The site on dihydrodipicolinate reductase considered here poses a mixed chemical problem. Tryptophan and tyrosine rings lie beside aspartate carboxylates and the peptide groups of glycine-containing loops, so a binder has to cover nonpolar surface while accommodating groups that are costly to take out of water.

Target sequence: MKNAFVGGLLAIMSAAPAAAQDYRPVTDKAEFLSLLAGKNLSNRLYAVNLAVSPDGTIAGTGAGWDITGTWSWQDGFFCREMSWGGDPIPYNCQLVEVAGNDMRFTIDQGAGDSASFRLR

Starting binder, a helical protein of 70 residues: ENELIREMRALFIAMLRFFKSQGIKDLDFLKRKVRKFIRRVRERIEDEEDFEDLEEEVEEEFEEYLKENQ

Here is the predicted structure of the unmutated complex.
């Protein structure tokens, strides 16, 4: 008689993780380009707006500085090298994730810090 | 003038947030960007006391960034 109560309560408590985001990995280059669909990556908290072009170039602005760079897709990661106002930001491969109209990039193949952008 | 000061402070904070998100820890790079930013503040802020106040805020924010990210 009392055995059903314990199982039911534990299952209910795990049903609403507070930190869950609907981000999913994007490991296919063609899917990445399709999701971009010619839109820019924009984040007002970073003051950044970037165009990531299918030809392997990055162009945009950050906090009033010009950003230029190159990218390639390697082993399911977005790998990029950039210049911020003429100062180099070194090569890093990033895990790409998407949730609706938002794209999240996590440095060091997903092990490091993240930057999220709205697709505009 | 107060609007401009708020905007410039916000841009500095945004720049540091982006650098953190990219794992940038190169001190020479960071110091160079801070100096270039302060030069931009000097060019835009006419009032000497407002410039000095914003410069101090920028330096305090940068020091805090270094404590959290180095």
């Amino acid at each position: 008689m009392k055995n059903a109560f314990v199982g039911g309560l534990l299952a209910i408590m795990s049903a609403a993780p507070a930190a869950a985001q609907d981000y999913r990995p994007v490991t296919d280059k063609a899917e990445f380009l399709s999701l971009l669909a010619g839109k820019n990556l924009s984040n007002r908290l970073y003051a950044v707006n970037l165009a990531v072009s299918p030809d392997g170039t990055i162009a945009g602005t950050g906090a009033g500085w010009d950003i230029t760079g190159t990218w390639s897709w390697q082993d399911g990661f977005f790998c990029r090298e950039m210049s911020w106002g003429g100062d180099p930001i070194p090569y890093n491969c990033q895990l790409v994730e998407v949730a609706g109209n938002d794209m999240r990039f996590t440095i060091d193949q997903g092990a490091g810090d993240s930057a999220s952008f709205r697709l505009r | 003038e107060n609007e401009l000061i708020r905007e410039m402070r916000a841009l500095f904070i945004a720049m540091l947030r982006f650098f953190k998100s990219q794992g940038i820890k190169d001190l020479d790079f960071l110091k160079r960007k801070v100096r270039k930013f302060i030069r931009r503040v000097r060019e835009r802020i006419e009032d000497e006391e407002d410039f000095e106040d914003l410069e101090e805020e920028v330096e305090e924010e940068f020091e805090e960034y270094l404590k959290e990210n180095q």

The binder's first helix lies against target Y46, A63 and W84, while its second faces W65 and D87. All structures and changes in binding described here are predicted rather than measured. Each candidate is made from, and compared with, the reference, meaning the best design so far. Swaps carry forward only when a candidate improves on it.

## Candidate 1: R40->F

With R40->F, predicted binding goes down. In the second helix, R40 hydrogen-bonds to the backbone of target A63 and rests against G64 and W65. Phenylalanine cannot donate that bond and finds no lasting contact, a loss that new packing elsewhere apparently fails to repay.

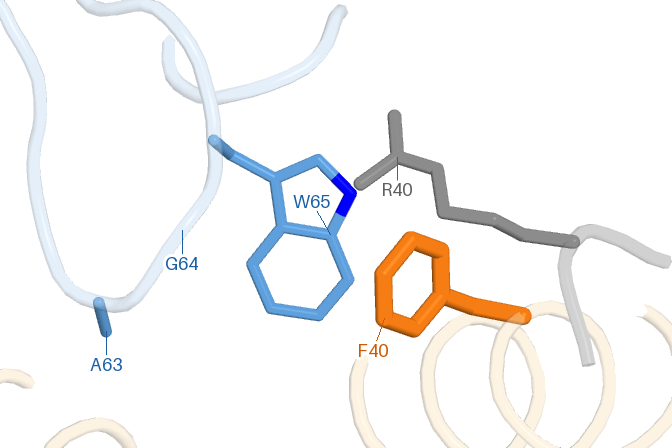
R40->F near target A63, G64 and W65, with the old side chain gray, the new one orange and target residues blue. Here and below, any dashes link polar atoms that lie close in one sampled model; a bond that most other predictions lack is treated as absent in the text.

## Candidate 2: K20->Y

Assuming the binder acquires K20->Y, the complex is expected to be far less stable. K20, in the first helix, forms a salt bridge with target D113, which neutral tyrosine cannot reproduce. That loss is a plausible cause, although the variant cannot be reliably placed on the target.

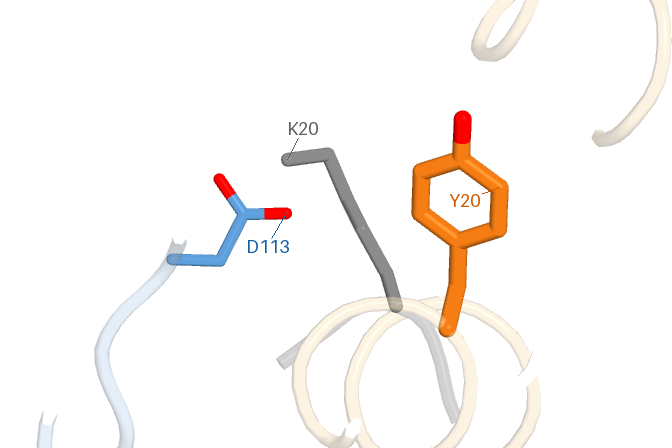
K20->Y beside target D113.

## Candidate 3: K36->H

The K36->H variant is predicted to bind about as well as the reference, so the swap is not kept. Histidine preserves this second-helix position's packing against target W65 but gives up its salt bridge to D87. That bridge seems dispensable, perhaps because binder R32 and K33 also pair with D87.

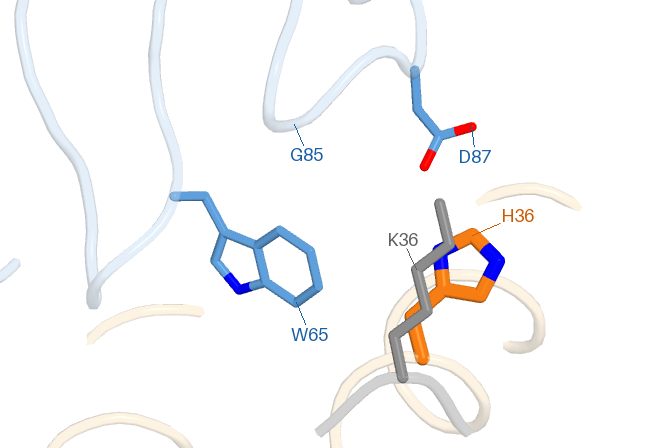
K36->H with target W65, G85 and D87.

## Candidate 4: R32->D

R32->D: a far worse binder, by prediction. The salt bridge from the second helix to target D87 gives way to a carboxylate close to another carboxylate, and binder R40 loses its bond to the target's A63 backbone. Replacing attraction with repulsion probably explains the size of the penalty.

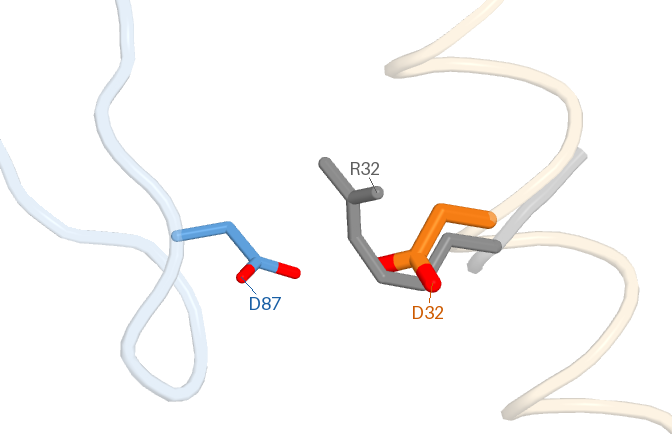
R32->D beside target D87.

## Candidate 5: L11->K + F19->W + K36->F

The computed outcome of L11->K + F19->W + K36->F is a greatly destabilized complex. In the first helix, K11 and W19 only graze target A63 and W84, where their predecessors pack. F36 still meets target W65 but cannot pair with D87. Weakened packing may contribute, though the blame cannot be divided among the swaps.

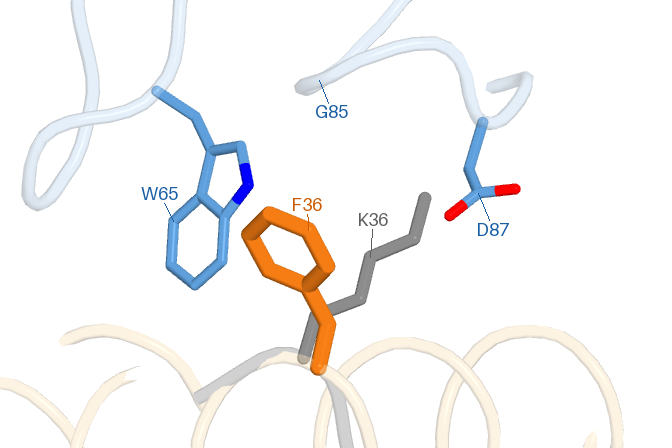
K36->F with target W65, G85 and D87.

## Candidate 6: M15->F + F18->S + F37->D

With M15->F + F18->S + F37->D, predicted binding drops sharply. In the reference, first-helix M15 and F18 together cover target Y46, V48, A63, W65 and W84, while second-helix F37 just brushes W65. The variant has no dependable pose. Serine removes much nonpolar surface and aspartate may disturb the binder's own core, but both explanations are conjecture.

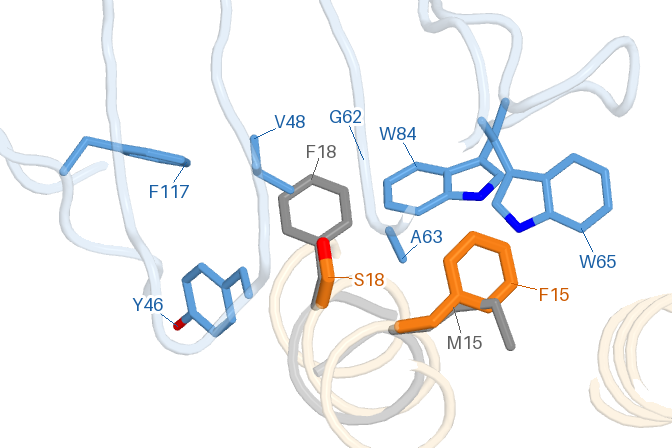
M15->F + F18->S laid onto the reference pose, near target Y46, V48, A63, W65 and W84.

## Candidate 7: F19->M + K36->F + R40->P

If the binder acquires F19->M + K36->F + R40->P, the modelled complex becomes much less stable. M19 maintains packing against target W84, but neither F36 nor P40 holds any contact, forfeiting their predecessors' links to target A63, G64, W65 and D87. Proline, lacking a backbone NH, may also distort the second helix.

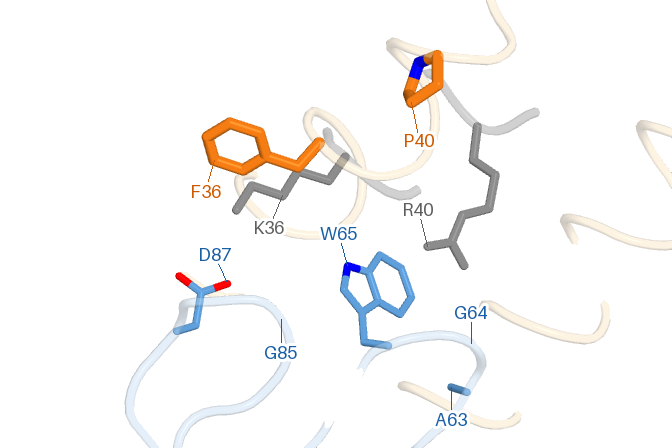
K36->F + R40->P with target A63, G64, W65, G85 and D87.

## Candidate 8: R40->Y

The R40->Y variant is expected to bind less tightly than the reference. Despite its hydroxyl, tyrosine replaces none of arginine's contacts with target A63, G64 and W65. Taken with the phenylalanine result, this suggests that a rigid ring cannot reach the loop as a flexible, cationic chain does.

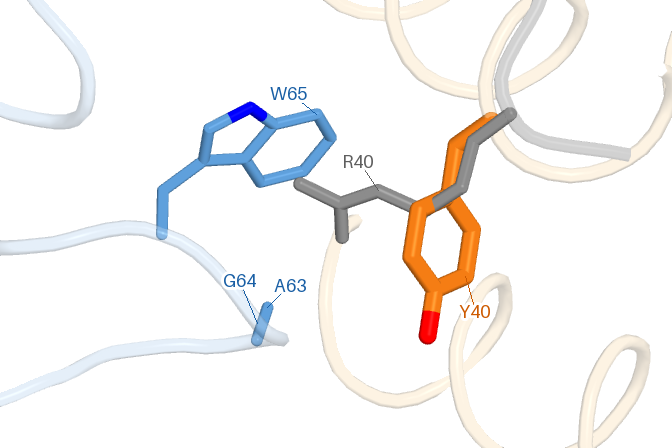
R40->Y with target A63, G64 and W65.

## Candidate 9: F29->I

F29->I: essentially no change in predicted binding. This second-helix position exchanges packing against target D87 and I89 for P88, while binder F18 picks up target I89 and binder I24 reaches target W84. The trade appears even, and the starting design remains the reference.

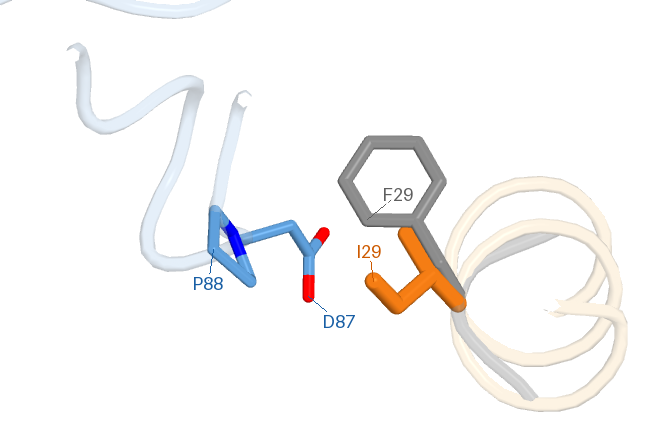
F29->I near target D87 and P88, with the old binder laid onto the new pose.

## Candidate 10: F18->I + K33->M + R40->K

The predicted outcome of F18->I + K33->M + R40->K is a complex about as stable as before. I18 retains target Y46, V48 and W84 and adds G62. M33 packs against target W65, W84 and D87 but lacks lysine's salt bridge and backbone hydrogen bond. K40 bonds to the target backbone at G64 instead of A63. Gains may be masking losses, and none of the swaps is kept.

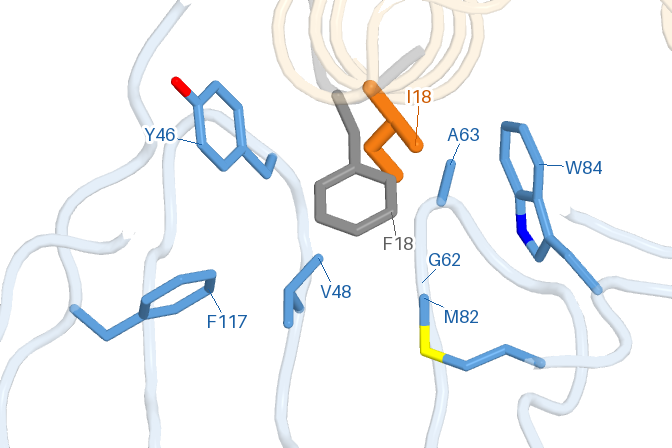
F18->I among target Y46, V48, G62, A63 and W84.

## Candidate 11: A14->Y + I24->T + K33->H

With A14->Y + I24->T + K33->H, computed binding goes down. Y14, in the first helix, extends its packing from target Y46 to L45, but T24, in the following loop, scarcely reaches target I89, against which isoleucine rests. H33 keeps the bond to the target's W84 backbone, while its link to D87 changes from salt bridge to hydrogen bond. Any of these changes could contribute.

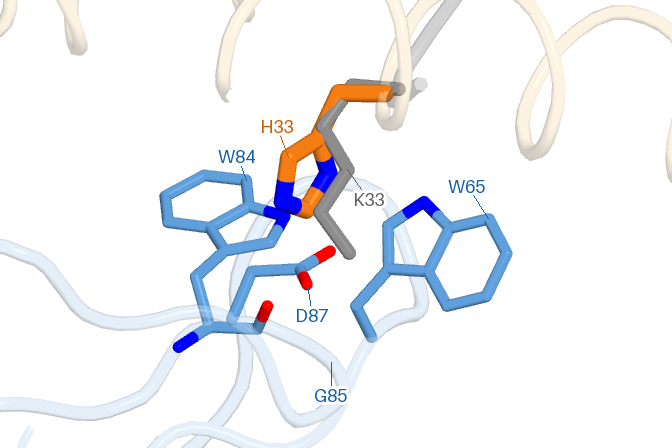
K33->H with target W65, W84, G85 and D87.

## Candidate 12: N2->S + M15->Q + F29->Y

Assuming the binder acquires N2->S + M15->Q + F29->Y, the complex is predicted to be more stable. Q15 trades methionine's packing against target A63 and W65 for a hydrogen bond to W65, and still rests on W84. Y29 leaves target I89, lies against W84, D87 and P88, and hydrogen-bonds to the P88 backbone. Binder position 2 has no lasting contact before or after, and R40 shifts its bond from target A63 to G64.

Side chains that combine packing with a hydrogen bond plausibly suit this partly polar surface, although no swap is isolated. All three carry forward in the new reference.

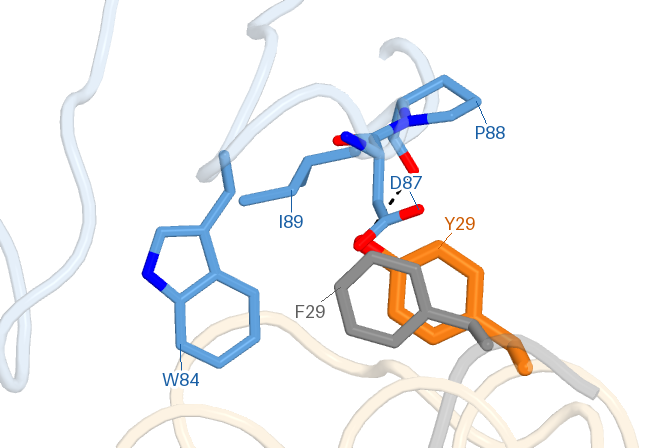
F29->Y with target W84, D87, P88 and I89.

## Candidate 13: Q22->Y + K33->T + R40->L

The Q22->Y + K33->T + R40->L variant is predicted to bind far less tightly than the reference. The swaps replace the binder's hydrogen-bonding partners for target R80 (Q22), the W84 backbone (K33) and the G64 backbone (R40), and remove K33's salt bridge to target D87. Their combined loss is a likely cause, but no trustworthy pose shows what the replacements do.

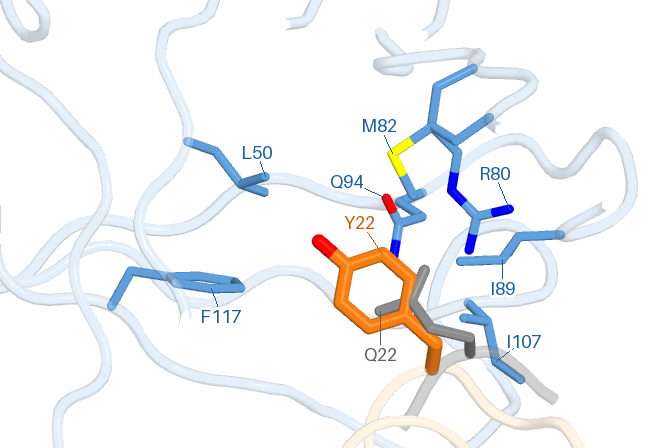
Q22->Y near target R80, M82, I89, Q94 and I107.

## Candidate 14: A14->I

A14->I: a much worse binder in the computation. Alanine sits against target Y46 and A63, and isoleucine keeps both while adding L45 and A47. The contacts alone therefore do not explain the decline. A bulkier, branched side chain may crowd a place where the helix approaches the target closely.

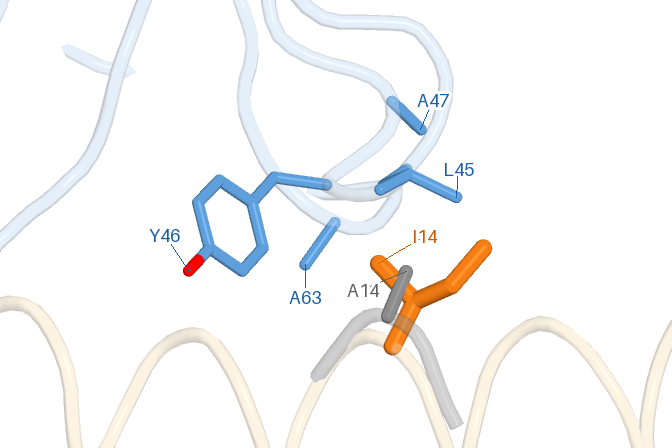
A14->I with target L45, Y46, A47 and A63.

## Candidate 15: F18->I

The predicted outcome of F18->I is a stabilized complex. In the current reference, F18 contacts target V48, I67, W84 and I89. Isoleucine keeps W84 and otherwise meets Y46, G62 and A63, so its compact shape may fit better beside that loop. The same swap brings no net gain in candidate 10, where both the background and the accompanying swaps differ. Here it acts alone, and the variant becomes the reference.

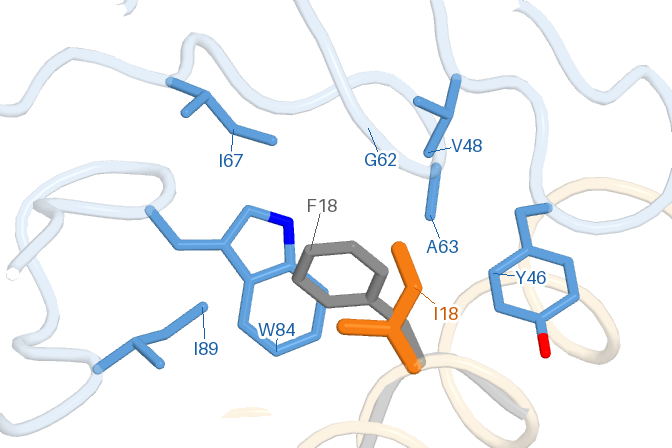
F18->I among target Y46, V48, G62, A63, I67, W84 and I89.

## Candidate 16: Q15->M + R40->K + E46->P

With Q15->M + R40->K + E46->P, predicted binding roughly stays put, and the reference stands. M15 packs against target W65 instead of hydrogen-bonding to it, K40 reproduces arginine's contacts with target G64 and W65, and binder loop position 46 remains out of contact. This cautions against crediting glutamine alone for the gain in candidate 12.

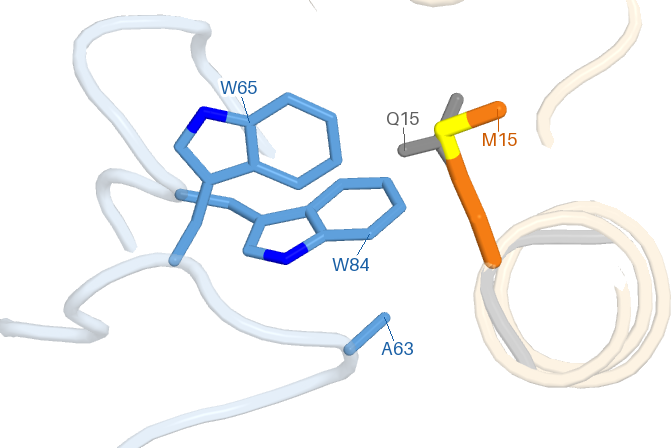
Q15->M with target A63, W65 and W84.

## Candidate 17: R39->K

If the binder acquires R39->K, the complex is expected to be about as stable as before. Neither side chain at this second-helix position engages the target steadily, and the charge is conserved. The swap is not kept.

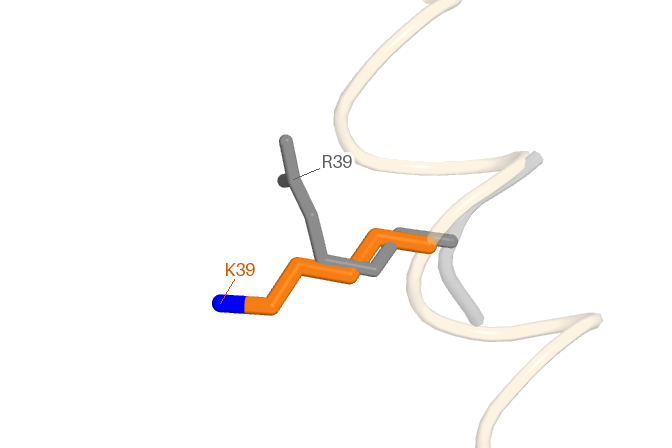
R39->K, with no target residue near enough to draw.

## Candidate 18: E64->K

The E64->K variant is computed to bind about as well as the reference, which stays in place. This third-helix position makes no lasting target contact with either charge. That is probably why a charge reversal is tolerated here, unlike at binder position 32.

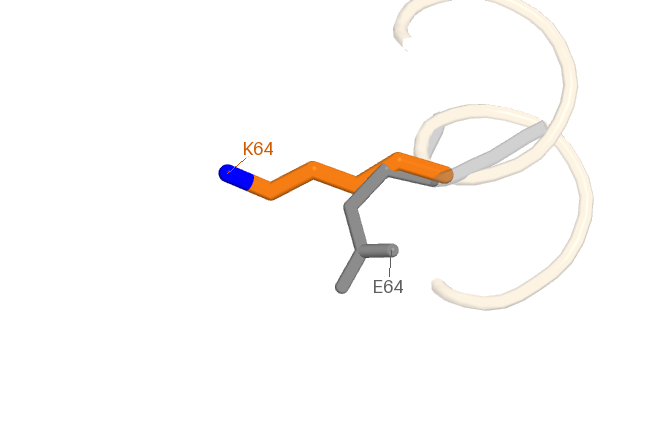
E64->K, with no target residue within drawing range.

## Candidate 19: L11->M + S21->F + K36->L

L11->M + S21->F + K36->L: no appreciable change in predicted binding. F21, in the first helix, spreads beyond target Y46 to F105, I107, D113, S114 and A115. M11 keeps target A63 and trades G64 for A47. L36 retains target W65 but loses the polar links to G85 and D87. Broader packing may offset those losses, and the swaps are not adopted.

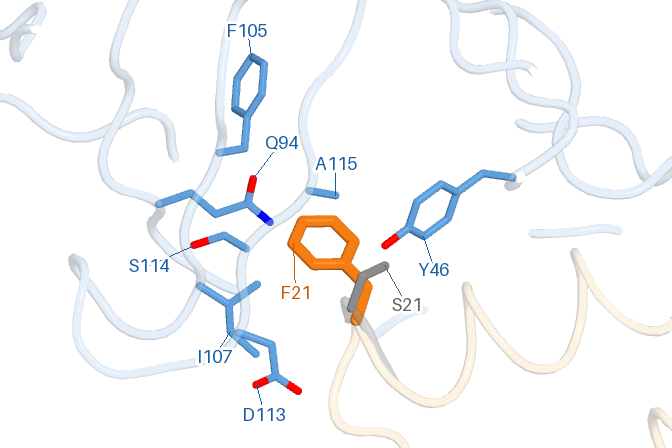
S21->F with target Y46, F105, I107, D113, S114 and A115.

## What the site asks of a binder

The best design overall is candidate 15, which carries N2->S + M15->Q + F18->I + F29->Y and is predicted to bind far better than the start, with a confidently modelled interface.

Final sequence: ESELIREMRALFIAQLRIFKSQGIKDLDYLKRKVRKFIRRVRERIEDEEDFEDLEEEVEEEFEEYLKENQ

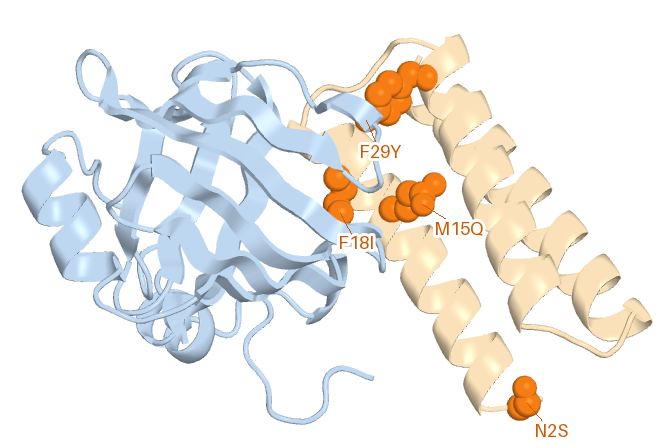
The final complex, with the target pale blue, the binder pale orange and side chains that differ from the start as orange spheres.

The predictions favor a close-fitting first helix, with small alanine at binder position 14 and isoleucine at 18 against target Y46 and A63, supported by nonpolar L11 and F19. Binder position 15, facing target W65 and W84, appears to accept glutamine or methionine. Tyrosine at 29 adds a bond to the target's P88 backbone, although its benefit is seen only alongside other swaps.

Around this packing, they favor positive charge at binder position 20 for target D113, and at 32 and probably 33 for target D87. Position 40 appears to need a flexible donor, arginine or lysine, for the target backbone near G64. Binder Q22 supplies a hydrogen bond to target R80 that is never tested alone, while the charge at binder position 36 seems optional.

The predictions argue against an acid facing target D87, aromatic rings at binder positions 20 and 40, added bulk at 14, and wholesale removal of the polar anchors. Extra contact alone does not ensure better predicted binding, which appears to depend on matching shape and charge.